The target is Gem-associated protein 7 from Papilionoidea.

Target sequence: MKSESNDDQLSSKQDARAKLRESFLKAVNSLHGESCSIFTYEQSKLTGTFSSWKPDGSEVLIHDMKTPANIVMTSALLRTPDILAIQFDNPVVLKI

Starting antibody Fv, numbered sequentially along each chain: VH: EVQLVQSGAEVKKPGSSVKVSCKASGGIFSKYNISWVRQAPGQGLEWMGVIRLRLGSIDYAQKFQGRVTITADESTSTAYMELSSLRSEDTAVYYCARMLLKDRTLFIDYWGQGTLVTVSS VL: NFMLTQPHSVSESPGKTVTISCTRSSGGDGELVVQWYQQRPGSAPTTVIYRNSNRPSGVPDRFSGSIDSSSNSASLTISGLKTEDEADYYCQSFDVPNLAHVFGGGTKLTVL

Folding the sequences together gives this model.
């Protein structure tokens, strides 16, 4: 009566994490096309248009990204560990 | 070893400008983040701005926007802070400071010796 | 925009322990990350704590830092007080949206 409970609990926890990740990705997709500011751990500010977050969470795609030196990059991949925060210019409502 | 050596004390009249230098040694200057921090007599520390040489960017504290200019000369490994339209309340010791990024936190790891700027009629 | 509030002064006897507080005002949001700087009279400041609790190389382990998220505050604790610890102490944090460093008003530590 006890042999399956640990495996069932682990599988249930893995299912819960997968559902949370699905909800997060769904919410992030609702931000596509929104203007944002990206703050880095080197305490600089980048601006651009949010496109997508890579499904494994490793990178964020930004379109028309402007650097502090006013260089505009049509498309930029930012590594998630370098990002301190992303601030969206307009209030948004995330769908879950 | 990193060292920051600042220019000497200055006495200025109201309405004039001052430019303080900060010569760096002991590292790769083109990769430095240099902040400027001032301290009025008997008062606390007040952040003025930063130049990020690797990134080519500058940020100023809102209070000093329009009056402060931070620059650098990589050929001499020297950073500069210029404060214009001086008032008596600008009398302070001005520090340059190198910022280090470690453990995902940017903090000051080396301070210059300070430069006293006295603004008096 | 937020402020960091510190007590104006604290005092304690040699060999004892003192704690200096740093409270962020309600205008600050997000994770509280605090640095601590020591300034002895007539000298430039030096860093004693970064990222709440980390000691730079050369800082004695009798200096420690902590965060209390429920009170939105940080603390610097100095144990085994020595007379050379008599100094002004400043907390500092970063205001992310404004790209600005914010210092507390400073605390004068007197070692009696």
């Amino acid at each position: 009566m006890k042999s399956e409970s640990n495996d069932d609990q682990l599988s249930s926890k893995q299912d819960a994490r997968a559902k949370l990740r699905e909800s997060f990705l769904k919410a992030v997709n609702s931000l596509h096309g929104e203007s944002c500011s990206i703050f880095t751990y080197e305490q600089s500010k980048l601006t651009g248009t949010f496109s997508s977050w890579k499904p494994d969470g490793s990178e964020v795609l930004i379109h028309d990204m402007k650097t502090p030196a006013n260089i505009v990059m049509t498309s930029a991949l930012l590594r998630t560990p370098d990002i301190l925060a992303i601030q969206f210019d307009n209030p948004v409502v995330l769908k879950i | 070893e990193v060292q920051l050596v600042q220019s000497g004390a200055e006495v200025k009249k109201p309405g004039s400008s001052v430019k303080v230098s900060c010569k760096a040694s002991g590292g790769i200057f083109s990769k430095y983040n240099i902040s400027w921090v001032r301290q009025a007599p008997g008062q606390g520390l007040e952040w003025m701005g930063v130049i990020r040489l690797r990134l080519g960017s500058i940020d100023y504290a809102q209070k000093f926007q329009g009056r402060v200019t931070i620059t650098a000369d990589e050929s001499t490994s020297t950073a500069y802070m210029e404060l214009s339209s001086l008032r008596s309340e600008d009398t302070a010791v001005y520090y340059c400071a190198r910022m280090l990024l470690k453990d995902r936190t940017l903090f000051i790891d080396y301070w210059g010796q300070g430069t006293l700027v006295t603004v008096s009629s | 925009n937020f402020m960091l509030t510190q007590p104006h002064s604290v005092s304690e006897s040699p060999g004892k322990t003192v704690t200096i507080s740093c409270t962020r005002s309600s205008g600050g949001d997000g994770e509280l990350v605090v640095q601590w700087y020591q300034q002895r009279p007539g000298s430039a400041p030096t860093t004693v704590i970064y990222r709440n609790s980390n000691r730079p190389s050369g800082v004695p382990d009798r200096f420690s830092g902590s965060i209390d998220s429920s009170s939105n505050s940080a603390s610097l604790t100095i144990s085994g007080l020595k007379t050379e610890d008599e100094a002004d102490y400043y907390c500092q944090s970063f205001d992310v949206p404004n790209l600005a460093h914010v210092f507390g008003g400073g605390t004068k530590l007197t070692v009696l």

Every structure and binding outcome here is a computed prediction; none is measured.

## Design 1: heavy-chain L101Y

Under heavy-chain L101Y, predicted binding to the target is essentially unaffected. Leu101, in CDR-H3, rests against target Tyr41. Tyrosine keeps that contact and reaches target Glu42, but heavy-chain Leu55 loses its own contact with that glutamate, so gain and loss may cancel. The starting design remains the incumbent, the best design so far.

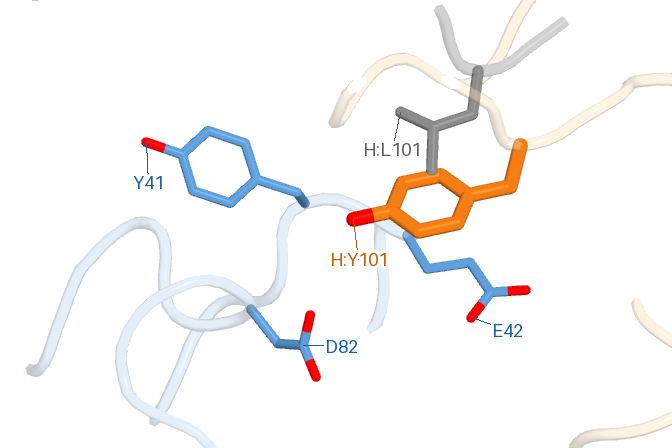
Heavy-chain L101Y, with the old side chain in gray, the new one in orange, and target Tyr41, Glu42 and Asp82 in blue. Dashes in these pictures mark polar contacts in a single prediction; a bond that most other predictions lack is treated as absent in the text.

## Design 2: heavy-chain L106S

Following heavy-chain L106S, modelled binding is about the same. Leucine and the smaller, polar serine both lie against target Gln43, which suggests that this CDR-H3 contact does not need a large hydrophobic group. Leu106 stays.

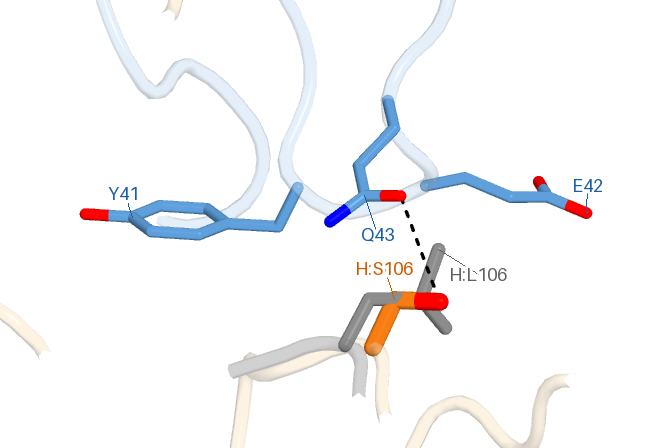
Heavy-chain L106S beside target Tyr41, Glu42 and Gln43.

## Design 3: light-chain F94T

Light-chain F94T, when compared with the incumbent, produces roughly equivalent predicted binding. Phe94, in CDR-L3, packs against target Gln43, which threonine only grazes. New contacts elsewhere may compensate: heavy-chain Arg52 and Leu55 settle against target Gln43 and Ser44, respectively, and the backbone of light-chain Leu99 hydrogen-bonds to target Gln43. The edit is not kept.

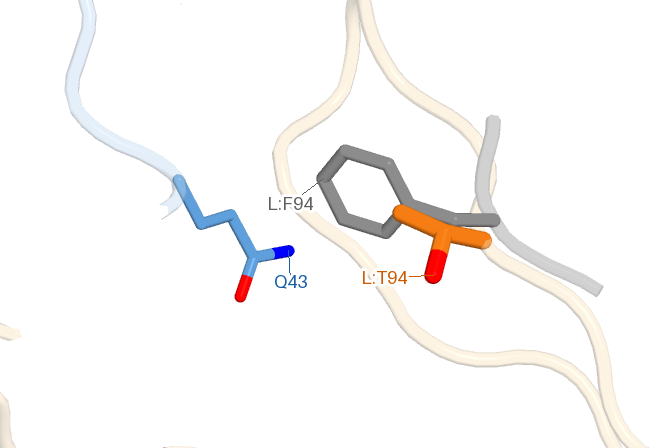
Light-chain F94T beside target Gln43.

## Design 4: heavy-chain R52Q and G56I, light-chain L99Y

Applied to the incumbent, heavy-chain R52Q and G56I with light-chain L99Y are predicted to disfavor binding. In the incumbent's CDR-H2, Arg52 hydrogen-bonds to the backbone of target Gln43, and Gly56 brushes target Ala69. Light-chain Leu99, in CDR-L3, lies against target Phe39 and Lys45.

The variant cannot be placed reliably on the target, so its contacts offer no explanation, and no single edit can be blamed. All three are discarded.

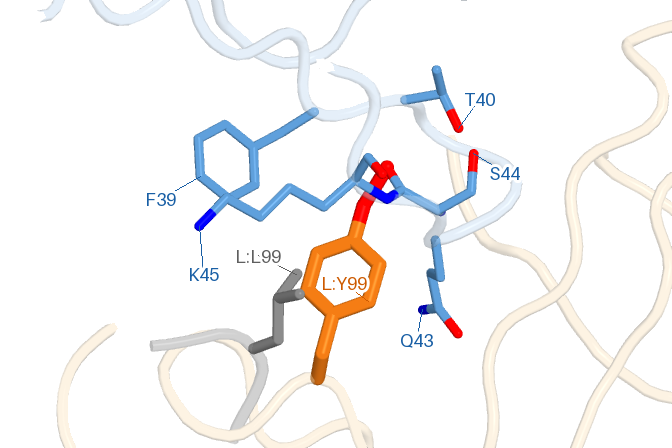
Light-chain L99Y with target Phe39, Thr40, Gln43, Ser44 and Lys45.

## Design 5: light-chain F94A

Under light-chain F94A, predicted binding is better. Alanine gives up the ring's packing against target Gln43 and makes no lasting contact itself. Heavy-chain Arg52, however, shifts its hydrogen bond from that glutamine's backbone to its side chain and packs against it, while heavy-chain Leu55 meets target Ser44.

The benefit may come from this resettling of neighbors, although threonine brings similar packing changes without a gain, so the contacts explain it only partly. This design becomes the incumbent.

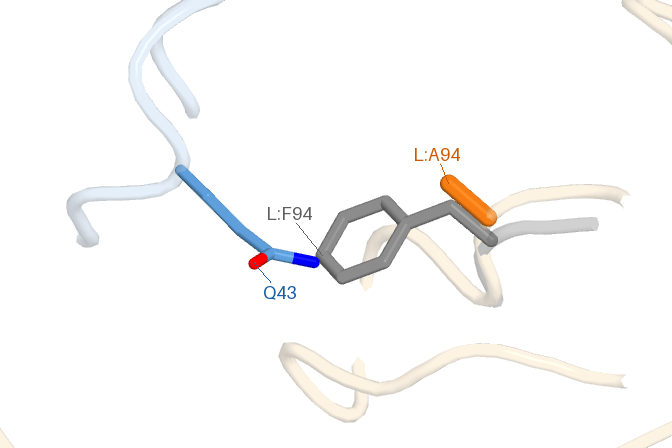
Light-chain F94A beside target Gln43.

## Design 6: heavy-chain R52K

Following heavy-chain R52K, computed binding is reduced. Arginine packs against target Gln43 and hydrogen-bonds to its side chain, whereas lysine bonds to the backbone of target Glu42 and Gln43. Heavy-chain Asn33 gains a hydrogen bond to target Glu42, and heavy-chain Ser57 gains contact with target Pro68.

In exchange, heavy-chain Leu55 leaves target Ser44, and target Gln43 loses both its packing with light-chain Leu99 and its hydrogen bond to the backbone of light-chain Ala100. In this setting the losses appear to outweigh the gains, and Arg52 stays.

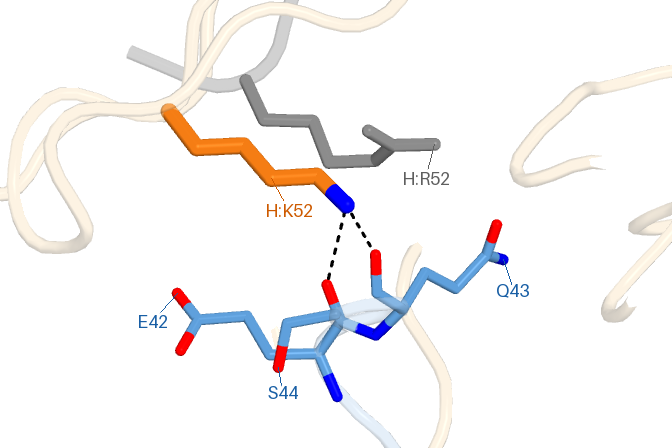
Heavy-chain R52K with target Glu42, Gln43 and Ser44.

## Design 7: light-chain G30F, A94F and H101N

Light-chain G30F, A94F and H101N, when compared with the incumbent, produce tighter predicted binding. In CDR-L1, Phe30 just reaches target Ala85, where glycine has no stable contact. In CDR-L3, the restored Phe94 packs against target Gln43, while Asn101 only skims that residue and loses the histidine's hydrogen bond to it.

The heavy chain adjusts too. Its Leu106 gains a backbone hydrogen bond to target Gln43, its Ser57 meets target Pro68, and its Leu55 leaves target Ser44. Heavy-chain Arg52 trades its packing and side-chain bond with target Gln43 for a bond to that residue's backbone. The gain cannot be assigned to any one edit, and all three pass into the new incumbent.

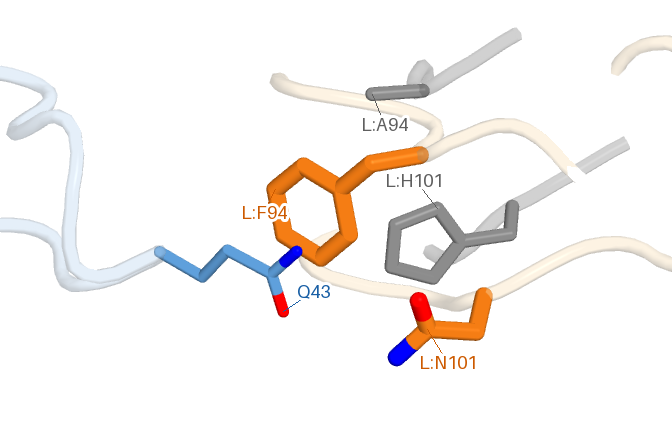
Light-chain H101N and A94F beside target Gln43.

## Design 8: heavy-chain N33P

Applied to the incumbent, heavy-chain N33P favors binding in the prediction. Asn33, in CDR-H1, makes only marginal contact with target Glu42, and proline makes no persistent contact, so the contacts do not explain the gain. Proline restricts backbone motion and might steady the loop. The edit is carried forward.

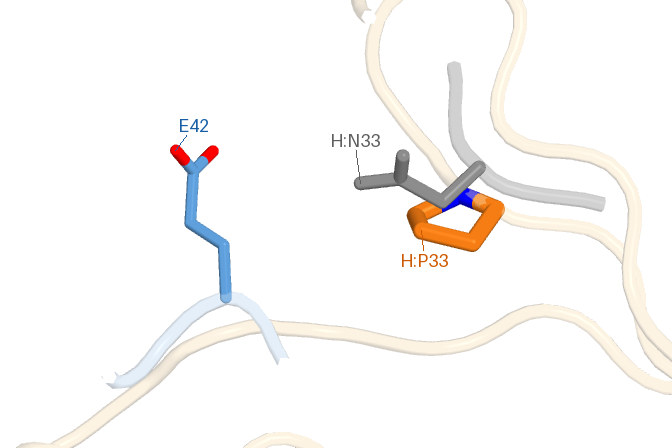
Heavy-chain N33P near target Glu42.

## Design 9: heavy-chain R52K

Under heavy-chain R52K, now made in the current incumbent, predicted binding is better. Arginine here packs against target Gln43 and bonds to its backbone. Lysine bonds to the backbone of both target Glu42 and Gln43, a natural role for an ammonium group facing carbonyl oxygens.

Lysine makes the same bonds in Design 6, but there it displaces a side-chain hydrogen bond and neighboring contacts are lost. Neither cost appears here, which may explain the reversal: the value of an edit depends on the sequence around it. Lys52 joins the incumbent.

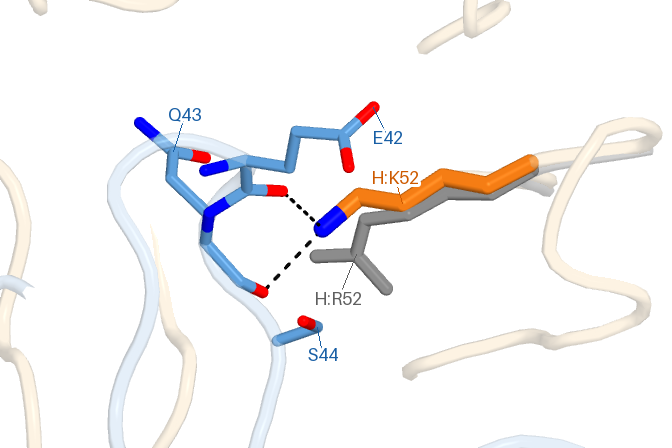
Heavy-chain R52K beside target Glu42, Gln43 and Ser44.

## Design 10: heavy-chain R104V

Following heavy-chain R104V, modelled binding is reduced. Arg104, in CDR-H3, lies against target Tyr41 and hydrogen-bonds to the backbone of target Pro81, in a helix. Valine retains only the tyrosine contact. The edit removes length, positive charge and a hydrogen bond at once, and any of these could matter. Arg104 stays.

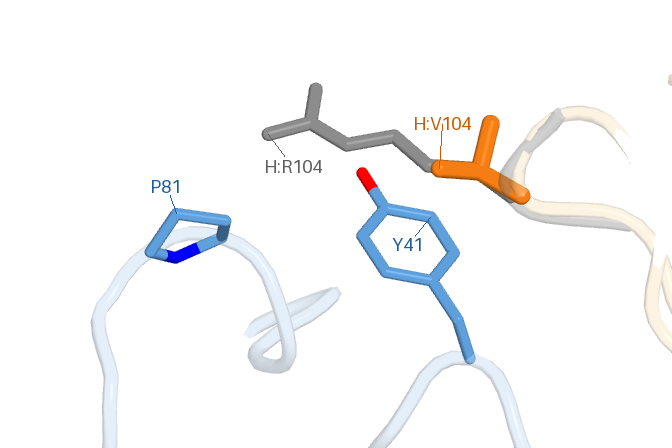
Heavy-chain R104V with target Tyr41 and Pro81.

## Design 11: light-chain V33I

Light-chain V33I, when compared with the incumbent, produces much the same predicted binding. Neither residue at this CDR-L1 position contacts the target consistently, so the extra carbon probably has little to act on. The incumbent is unchanged.

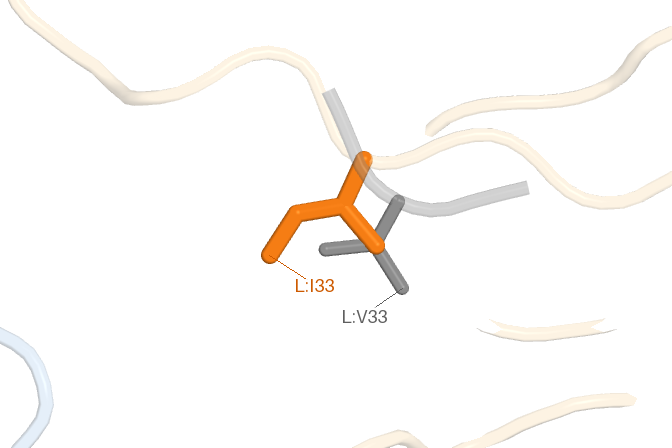
Light-chain V33I, with no target residue near enough to draw.

## Design 12: light-chain P56L

Applied to the incumbent, light-chain P56L is predicted to be about binding-neutral. This CDR-L2 position holds no steady target contact as either proline or leucine, and appears to lie outside the interface. Pro56 is retained.

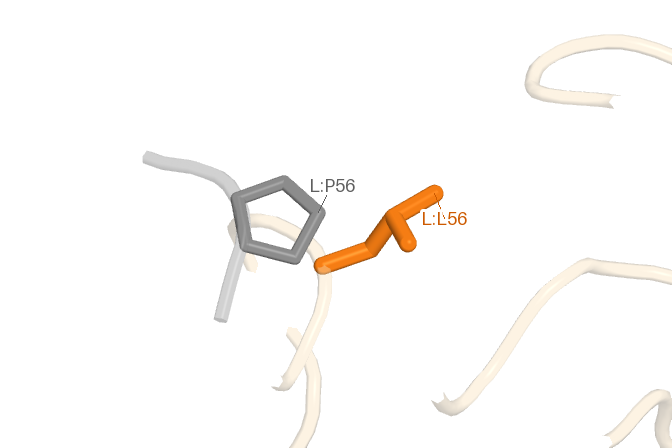
Light-chain P56L, with no target residue close enough to show.

## Design 13: heavy-chain G56W and L101M, light-chain V96W

Under heavy-chain G56W and L101M with light-chain V96W, computed binding is worse. Heavy-chain Gly56 brushes target Pro68 and Ala69, and tryptophan brushes only the latter. Heavy-chain Met101 packs against target Tyr41 and Glu42, which leucine scarcely reaches in the incumbent. Light-chain Trp96, in CDR-L3, keeps valine's contacts with target Phe39 and Leu84 and adds target Thr40 and Gln43. Light-chain Phe30 also meets target Phe39.

More contact is therefore not always a better fit. The bulky tryptophans may strain their loops, but the contacts do not identify a cause, and no edit is tested alone. All are dropped.

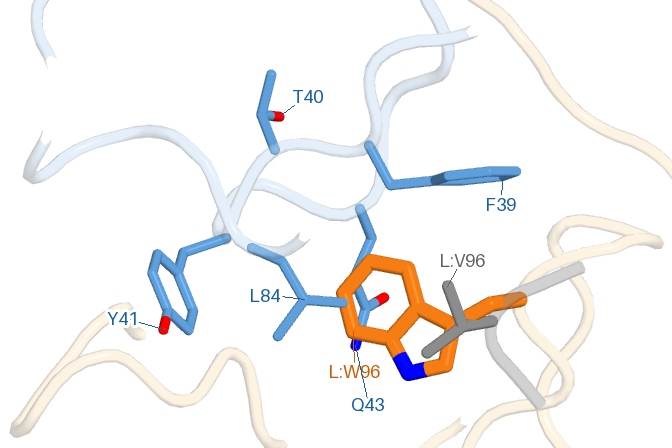
Light-chain V96W with target Phe39, Thr40, Tyr41, Gln43 and Leu84.

## Design 14: heavy-chain S57D and L106F, light-chain L99T

Following heavy-chain S57D and L106F with light-chain L99T, predicted binding is greatly reduced. Heavy-chain Asp57, in CDR-H2, keeps serine's contact with target Pro68 and adds a hydrogen bond to target Ser44. Heavy-chain Phe106 spreads across target Glu42 and Gln43 but loses the bond from its own backbone to the glutamine. Light-chain Thr99 gives up leucine's packing against target Ser44 and Lys45, only grazing target Gln43 and Lys45.

The lost bond, the lost packing and the cost of bringing a charge into the interface are all plausible causes, and this design cannot separate them. The incumbent stands.

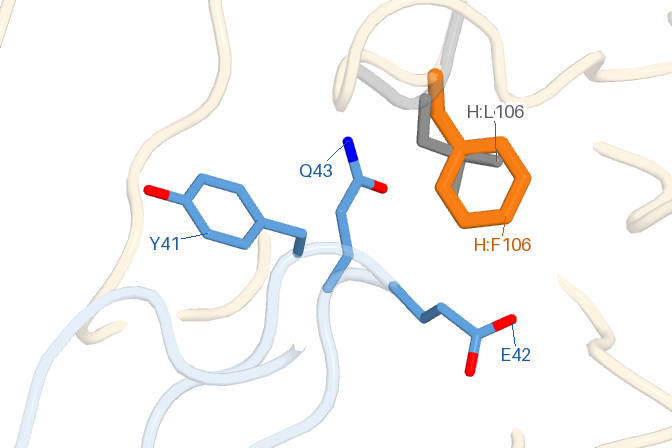
Heavy-chain L106F with target Tyr41, Glu42 and Gln43.

## Design 15: heavy-chain R104K

Heavy-chain R104K, when compared with the incumbent, produces roughly equivalent modelled binding. Like valine, lysine keeps the contact with target Tyr41 and loses the hydrogen bond to target Pro81. Since only valine fares worse, length or positive charge probably matters more than that bond. Arg104 is retained.

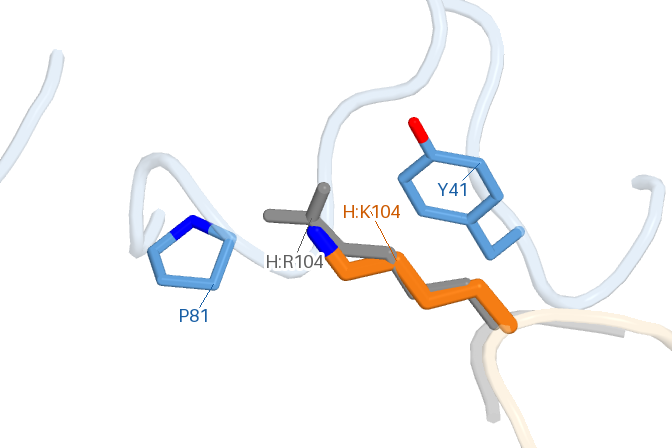
Heavy-chain R104K with target Tyr41 and Pro81.

## What the predictions favor

The best design overall is Design 9, which is predicted to bind far better than the start. It carries heavy-chain N33P and R52K and light-chain G30F and H101N, and its interface is modelled with confidence.

Final sequence: VH: EVQLVQSGAEVKKPGSSVKVSCKASGGIFSKYPISWVRQAPGQGLEWMGVIKLRLGSIDYAQKFQGRVTITADESTSTAYMELSSLRSEDTAVYYCARMLLKDRTLFIDYWGQGTLVTVSS VL: NFMLTQPHSVSESPGKTVTISCTRSSGGDFELVVQWYQQRPGSAPTTVIYRNSNRPSGVPDRFSGSIDSSSNSASLTISGLKTEDEADYYCQSFDVPNLANVFGGGTKLTVL

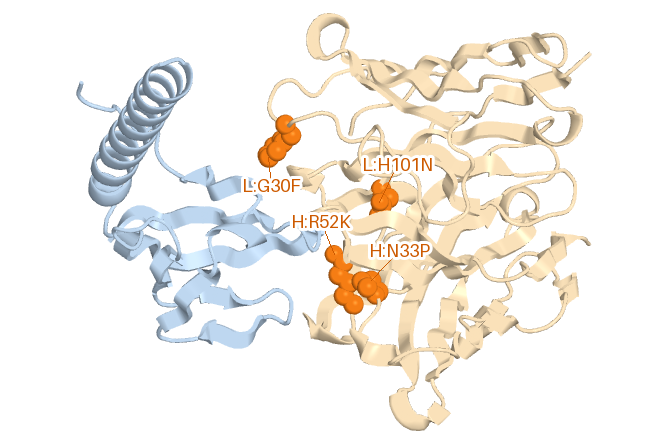
The final complex, with the target in pale blue, the binder in pale orange and the side chains that differ from the start as orange spheres.

The predictions favor a binder that surrounds the target's strands and loop from Phe39 to Lys45, centered on Gln43. In the final setting, heavy-chain Lys52 supplies hydrogen bonds to the target backbone, the backbone of heavy-chain Leu106 bonds to target Gln43, and light-chain Phe94 packs against it. Heavy-chain position 104 is best served by a long, positive side chain over target Tyr41.

Hydrophobic side chains cover the flanks: light-chain Val96 on target Phe39 and Leu84, light-chain Phe30 on target Leu84, light-chain Leu99 on target Ser44 and Lys45, and heavy-chain Leu55 on target Glu42. The small heavy-chain Ser57 meets target Pro68, and proline is favored at heavy-chain position 33 despite making no steady contact.

The predictions disfavor valine at heavy-chain position 104, as well as the tested combinations that enlarge heavy-chain Gly56 or replace light-chain Leu99. The choices at heavy-chain position 52, and possibly light-chain position 94, depend on their surroundings and are worth reassessing whenever nearby residues change.